Q: A phenylalanine sits on a helix of the target, an endonuclease, beside a row of strands. A minibinder of 71 residues is set against this surface.

Target sequence: MATKKPKLELEKETRERIASFFRSSGYVVQQEVKNPYGRADIIIKEYLPSGELRVHIVEVKRRNDSNSLKESISQLRHYAMHYGSNTKLYFCTSDKSKLSEESKRIMQANPDILYKVF

Starting binder: VEVDEEEMKEIVKKYLKPFKKAKRNRKGGGYKEWPAKDFKEMARAIKAEVGLEDYFTLELMFIIWEVFRNL

Predicted starting complex, target first:
């Protein structure tokens, strides 16, 4: 009988776990970063040995349903317009549930956005 | 060189073996004992060994974390 599931971690808890993990690795991690398109959950800047900057943009959602994916994808694309061509886009969640067929099709249509369970 | 995700996970499992005991010994859910710096160096080592240009170091660290969580 599986009528009660463990409580999902709060979105802010997941965001802080991600930020803490990369910060402890030596990355400069910014959270809740305002820009003209809104407020990005996590921004991580990575400098290559050449001095070239890469910007990792992470949106965190508690659930992995199609509405959460659509919302996050829209946010990520707007933020990418702000940061330019050297961006990498991530949807992160602590939700281990299998993606619905609709959610799978959404991610297949957006292959430049990485789906990660953290 | 192209490596699919399942092959990458198997490679990562080899690099994560030394950390399996540390994962089991973690108390209170904190990450202060967690060698995240080692995962960054692990990602760099994997990229150098396999010759991967399609993976950013940080992207590979997400894969490492995913594998580590399921050890």
């Amino acid at each position: 009988m599986a009528t009660k599931k463990p409580k999902l971690e709060l979105e802010k808890e997941t965001r802080e776990r991600i930020a803490s993990f990369f910060r402890s690795s030596g990355y400069v991690v910014q959270q809740e970063v305002k820009n003209p398109y809104g407020r990005a959950d996590i921004i991580i800047k990575e400098y290559l040995p050449s001095g070239e900057l890469r910007v990792h943009i992470v949106e965190v959602k508690r659930r992995n349903d199609s509405n959460s994916l659509k919302e996050s994808i829209s946010q990520l694309r707007h933020y990418a317009m702000h940061y330019g061509s050297n961006t990498k886009l991530y949807f992160c969640t602590s939700d281990k549930s299998k993606l619905s067929e609709e959610s799978k099709r959404i991610m297949q249509a957006n292959p430049d956005i990485l789906y990660k369970v953290f | 060189v192209e490596v699919d995700e399942e092959e990458m996970k198997e490679i990562v499992k080899k690099y994560l073996k030394p950390f399996k005991k540390a994962k089991r010994n973690r108390k209170g859910g904190g990450y202060k004992e967690w060698p995240a710096k080692d995962f960054k160096e692990m990602a760099r080592a994997i990229k150098a060994e396999v010759g991967l240009e399609d993976y950013f170091t940080l992207e590979l660290m997400f894969i490492i974390w995913e594998v580590f969580r399921n050890l």

Where do they meet?

A: The binder's F39, M61 and W65 gather around that phenylalanine, the target's F21. Binder L58 and F62 lie between the target's helix and strands, while K40 reaches target S25 and Y27. Nothing here is measured: structures and outcomes alike come from computational prediction. The baseline is the best design so far, initially the starting binder.

Q: With K to R at position 40 and M to A at 61, which way does binding move?

A: Downward, in the prediction. No reliable pose emerges. Alanine probably leaves a gap where M61 covered target F21, F22 and Y27, but the swaps cannot be judged separately.

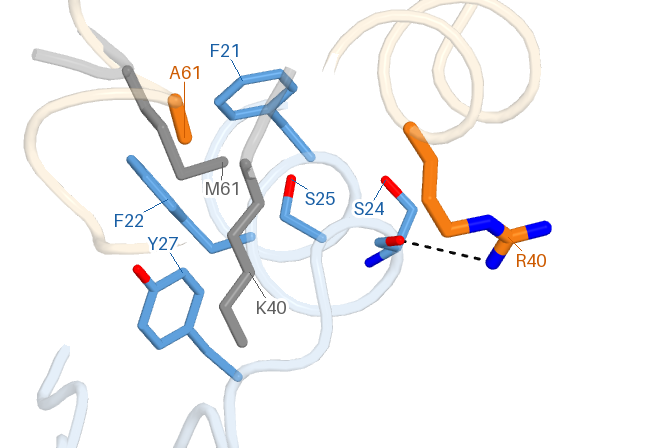
M61A and K40R near target F21, F22, S25 and Y27, with old side chains gray, new ones orange and target residues blue. Each close-up shows one of several predicted models, with close polar atoms joined by dashes; the text follows the consensus of the predictions, so the two can differ.

Q: Do F to I at position 56, F to K at 62 and W to Y at 65 strengthen binding?

A: No, predicted binding weakens, and the binder's placement becomes uncertain. F62 sat among target F22, Y90, C92 and F118, beside K116. Burying a positive charge there is a plausible cause.

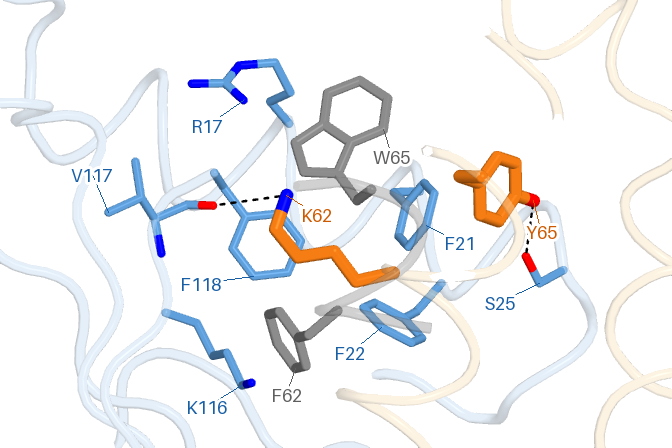
F62K and W65Y near target F21, F22, K116 and F118.

Q: Take K to R at position 40 with L to I at 58. Which binds more tightly, variant or baseline?

A: The variant, by a large predicted margin, so it becomes the baseline. R40 keeps lysine's packing and adds hydrogen bonds to target Y27 and the S25 backbone, a job suited to its broad guanidinium group. I58 retains leucine's contacts with target F22, Y27, I44 and H56 and also reaches E46. Either swap could contribute.

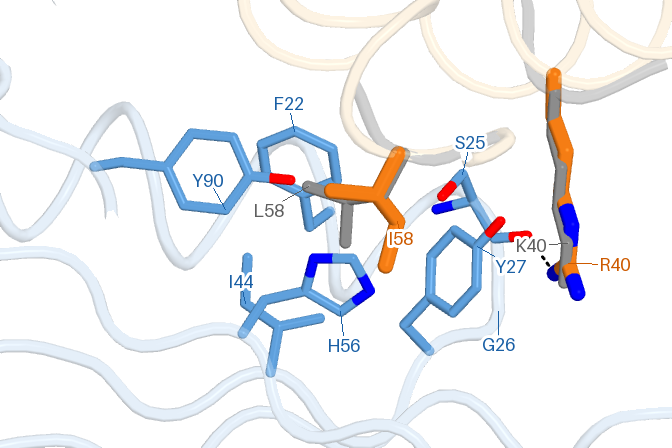
L58I and K40R near target F22, S25, Y27, I44 and H56.

Q: Is T to V at position 57 with W to A at 65 an improvement?

A: Yes, a predicted improvement, and both carry forward. Position 57 only grazes the target either way. A65 still touches target F21 and F118, and binder W34 now settles against F21, perhaps using room the larger residue vacated.

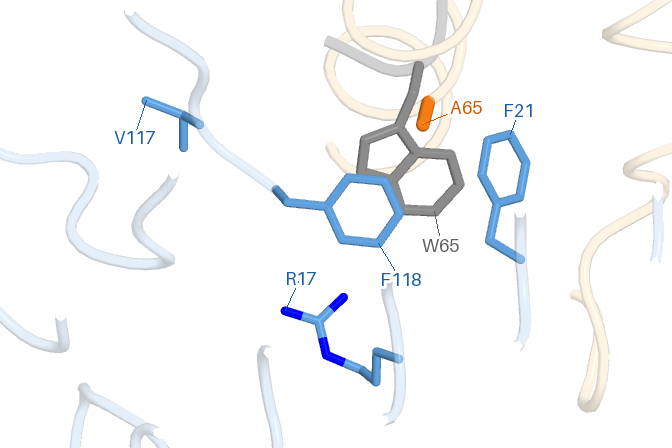
W65A near target R17, F21 and F118.

Q: E to K at position 7 and Y to S at 55: keep or toss?

A: Toss; modelled binding worsens. Neither original residue steadily touches the target. S55 gains a hydrogen bond to target R54, but binder F56 leaves that arginine, A36 leaves target F21, and R40 loses its bond to target Y27. The binder seems to shift.

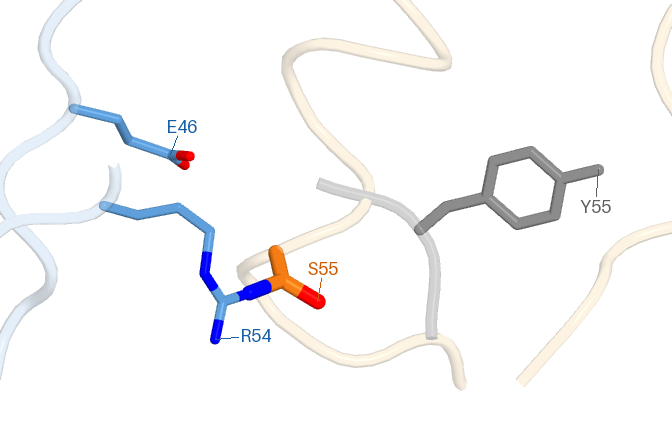
Y55S near target E46 and R54, with the old binder overlaid on the new pose.

Q: Where do M to V at position 42 and M to Q at 61 take binding?

A: Predicted binding deteriorates. Q61 preserves methionine's packing and adds hydrogen bonds to target S25 and Y27, so the contacts do not explain the drop. Position 42 stays off the interface, though valine might disturb the binder's second helix.

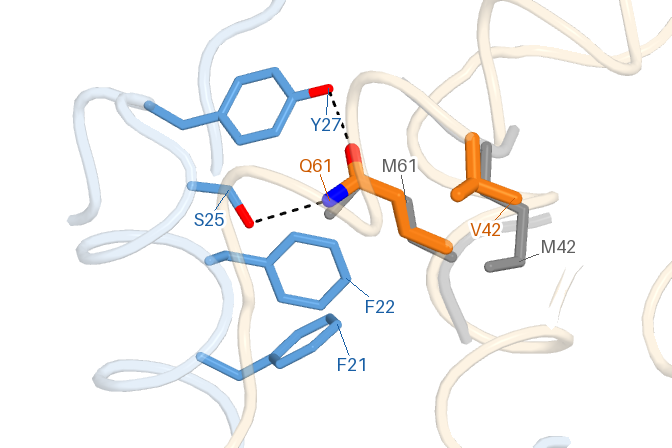
M61Q and M42V with target F21, F22, S25 and Y27.

Q: Is binding stronger with W to R at position 34 and F to L at 39?

A: No, it is predicted to be much weaker. The loop residue W34 lay against target F21 and F118, whereas R34 finds no steady partner. L39 still touches F21, but binder A36 loses its packing there. New contacts from binder E59 and R69 apparently cannot replace the aromatic cover.

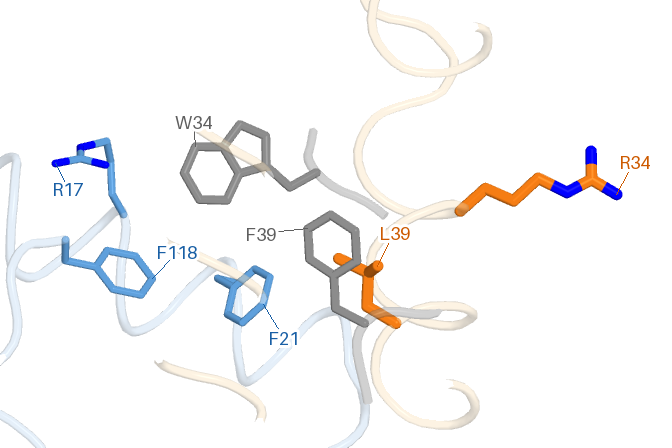
F39L and W34R near target R17, F21 and F118.

Q: How does E to F at position 5, F to Y at 62 and E to D at 66 compare with the baseline?

A: The baseline is predicted to bind far more tightly. The variant has no dependable pose. E5 and E66 only brushed the target, while F62 was enclosed by it, so tyrosine's hydroxyl may fit poorly in that largely nonpolar pocket.

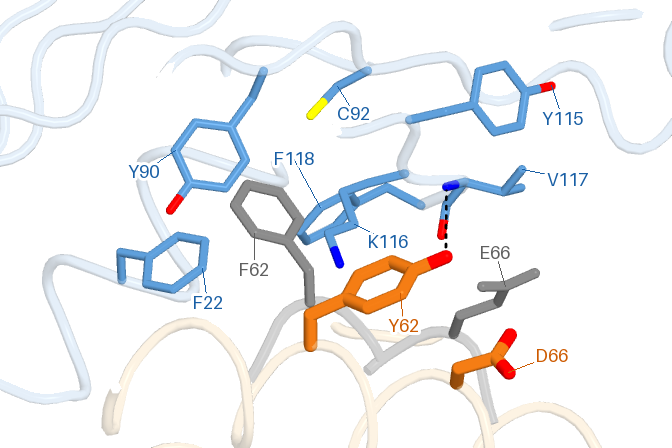
F62Y and E66D near target F22, Y90, C92, K116 and F118.

Q: Do D to S at position 54, M to Q at 61 and R to D at 69 improve on the baseline?

A: Yes, predicted binding improves, and this becomes the baseline. R69 sat near the target's positive R17 and K96; D69 replaces that likely repulsion with a salt bridge to R17. Q61 again hydrogen-bonds to target S25 and Y27, and position 54 stays clear. Since Q61 also appeared in a weaker variant, the charge reversal is an appealing, though unproven, explanation.

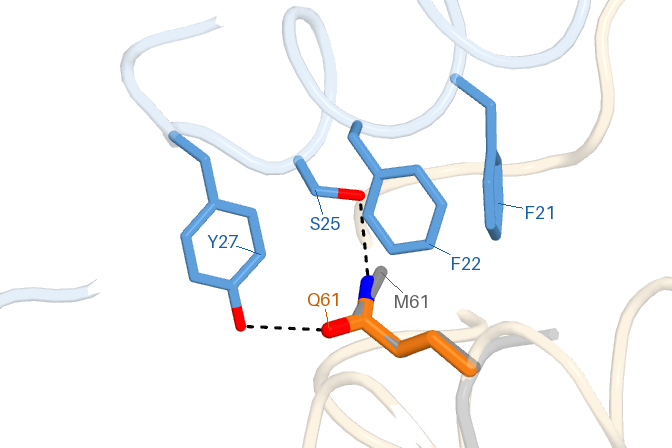
M61Q near target F21, F22, S25 and Y27.

Q: Keep or toss P to I at position 18, A to S at 45 and Y to S at 55?

A: Toss; predicted binding falls sharply, with no trustworthy pose. None of these binder residues had a steady target contact, so the damage may be to the binder's own shape.

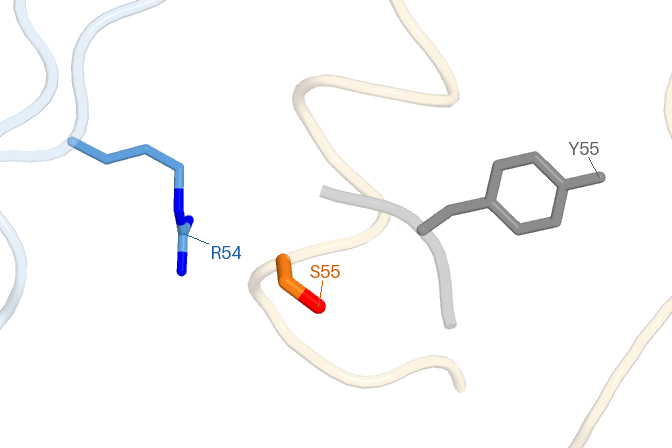
Y55S near target R54, with the variant overlaid on the earlier design's pose.

Q: Which direction does binding take with K to S at position 37 and V to M at 50?

A: Steeply downward, by prediction. K37 skims target S24, S37 skims S24 and S25, and position 50 stays away. These small differences in the second helix do not account for the loss.

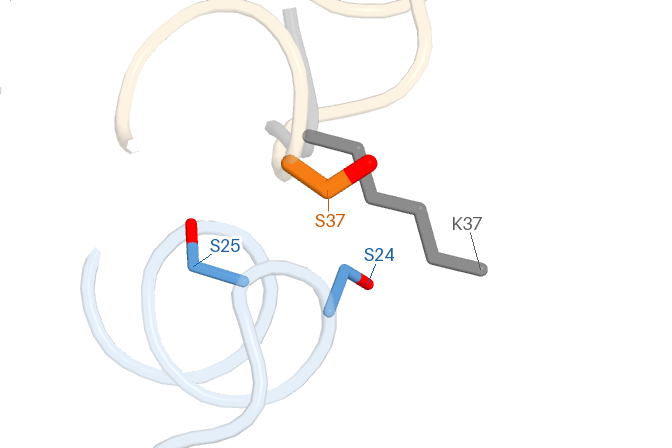
K37S near target S24 and S25.

Q: Does K to S at position 37 with Y to S at 55 tighten binding?

A: No, computed binding is much weaker, and the pose is unresolved. The old residues had little or no target contact, leaving the cause unclear.

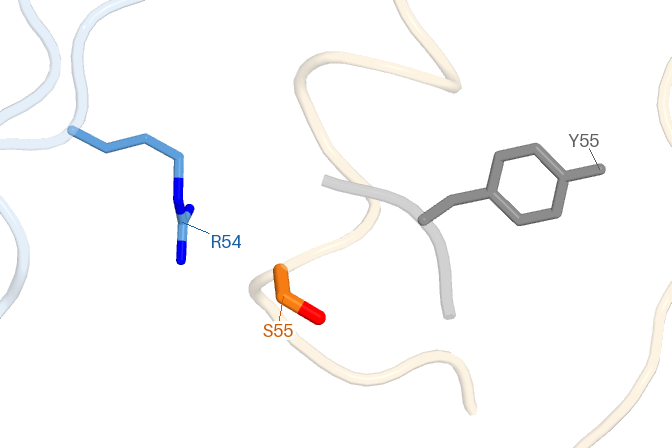
Y55S beside target R54, with the variant superimposed on the earlier design's pose.

Q: Which holds tighter, the baseline or K to R at position 9, E to V at 10 and G to V at 28?

A: The baseline, in the prediction. K9 sat near the like-charged target K116, and none of the new residues steadily touches the target. The interface offers no explanation, though valine could strain the loop at 28.

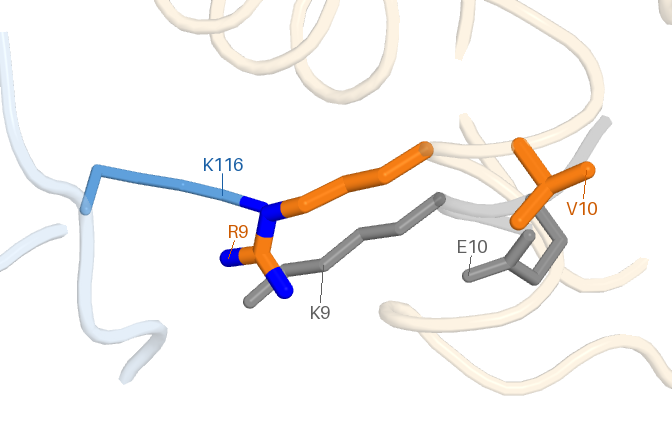
K9R and E10V with target K116.

Q: Is K to L at position 13, K to S at 37 and Y to S at 55 a step forward?

A: No, it is a large predicted step backward, without a credible pose. K13 made no steady contact, and adding leucine there does not rescue the serine pair.

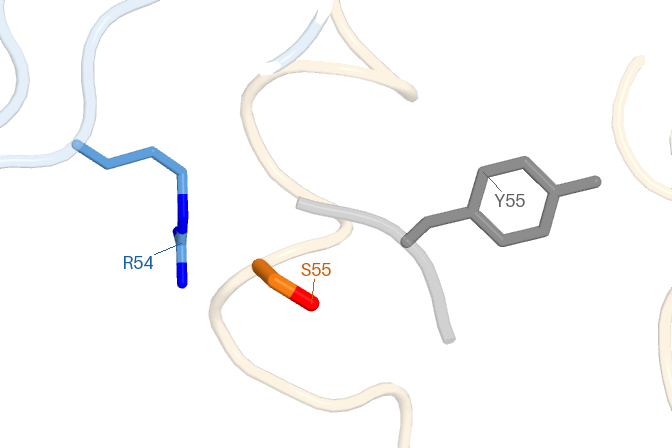
Y55S and target R54, with the variant placed on the earlier design's pose.

Q: E to G at position 33, R to T at 40 and E to S at 59: worth keeping?

A: No, modelled binding worsens greatly. T40 hardly reaches target S25 and lacks arginine's hydrogen bonds. S59 bonds to target K116 but gives up glutamate's salt bridge with K88 and packing against Y90. Position 33 stays out of contact. The shorter side chains probably cost more than they recover.

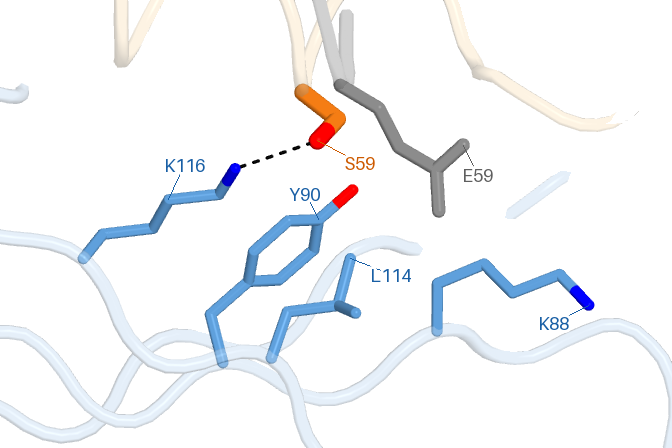
E59S near target K88, Y90, L114 and K116.

Q: How does binding shift with A to S at position 45 and F to H at 56?

A: It is predicted to drop steeply. The new histidine keeps phenylalanine's packing against target R54 and K88 and adds a hydrogen bond to R54, but binder W34 loses target F21. S45 makes no steady contact, so any effect from it is probably indirect.

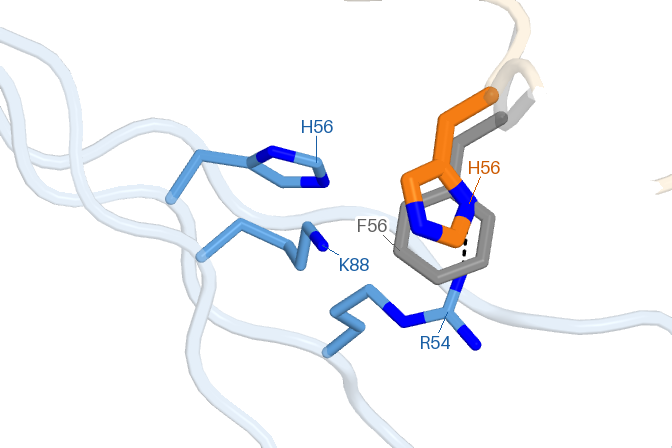
F56H near target R54, H56 and K88.

Q: Do R to N at position 40, A to I at 65 and E to R at 66 strengthen binding?

A: No, predicted binding weakens. N40 bonds to target Y27 but no longer to the S25 backbone. R66 trades a salt bridge with target K116 for a position near the like-charged K96. I65 still touches target F21 and F118, but binder W34 leaves F21, perhaps crowded out, as binder Y31 moves in.

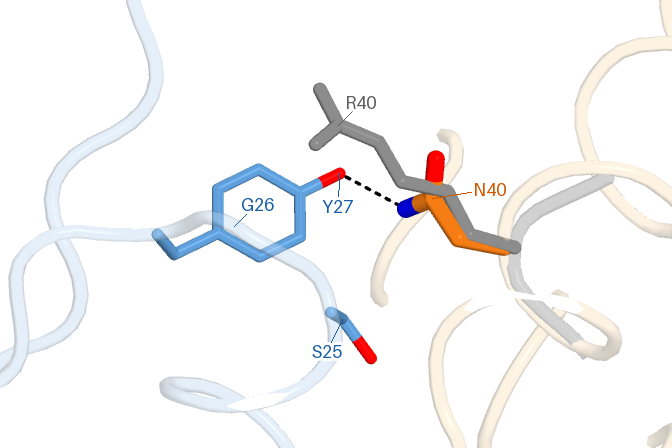
R40N near target S25, G26 and Y27.

Q: Between the baseline and F to Q at position 56 with A to G at 65, which binds better?

A: The baseline, by a wide predicted margin. Q56 loses the packing against target R54 and K88, and G65 loses F21 and F118. Glycine may also loosen the binder's third helix.

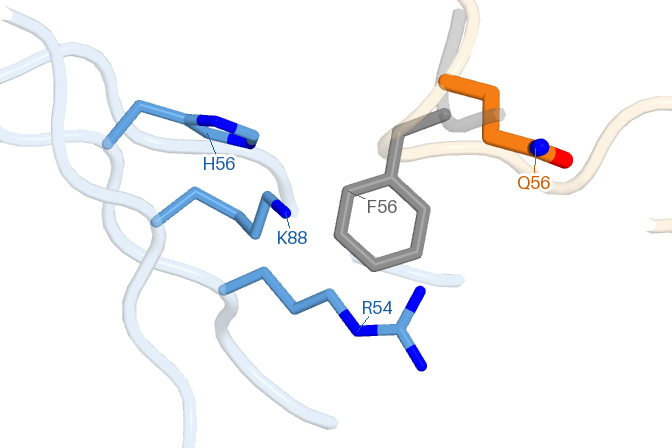
F56Q near target R54, H56 and K88.

Q: Are A to L at position 36, R to I at 40 and F to I at 56 an improvement?

A: No, a predicted step backward. L36 and I56 retain their packing partners, but the hydrogen bonds to target S25 from binder positions 36, 40 and 61 disappear. I40 also loses target Y27. This polar edge seems poorly served by nonpolar side chains.

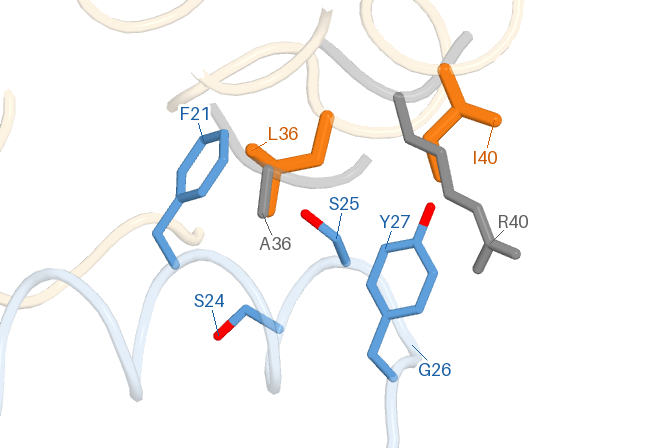
A36L and R40I near target F21, S24, S25 and Y27.

Q: Which design comes out best overall?

A: The one carrying R40, S54, V57, I58, Q61, A65 and D69. It has a confidently modelled interface and is predicted to bind far better than the start.

Final binder: VEVDEEEMKEIVKKYLKPFKKAKRNRKGGGYKEWPAKDFREMARAIKAEVGLESYFVIELQFIIAEVFDNL

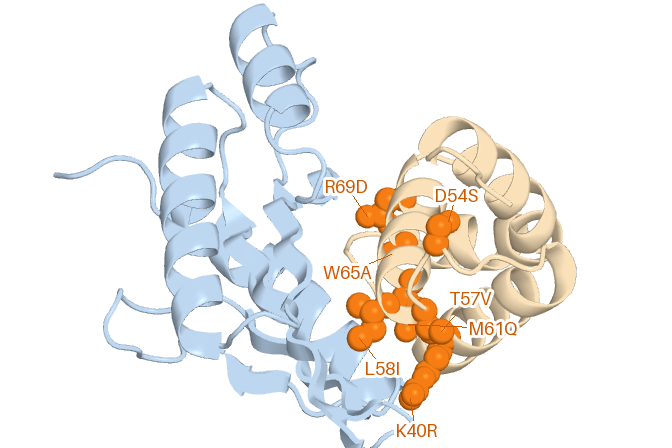
The final complex, with the target pale blue, the binder pale orange and side chains that differ from the start as orange spheres.

Q: What does this target want from a binder?

A: The predictions favor a nonpolar core, although swaps made in groups leave individual credit uncertain. Binder W34 and F39 cover target F21, F62 fills the pocket by target F22, Y90 and F118, and I58 lies against target F22 and Y27. Position 65 seems best small, with alanine preferred to glycine, and F56 rests on target R54 and K88.

At the rim, they favor hydrogen bonds to target S25 and Y27, supplied by binder R40 and Q61, with the A36 backbone also bonding to S25. Acidic E59, E66 and D69 complement target K88, K116 and R17.

They argue against polar groups at 62, shorter side chains at 40, removing the rings at 34 or 56, and positive charges near the target's basic residues. Serine at 37, 45 or 55 appears only in weaker variants, so even positions with little target contact call for care.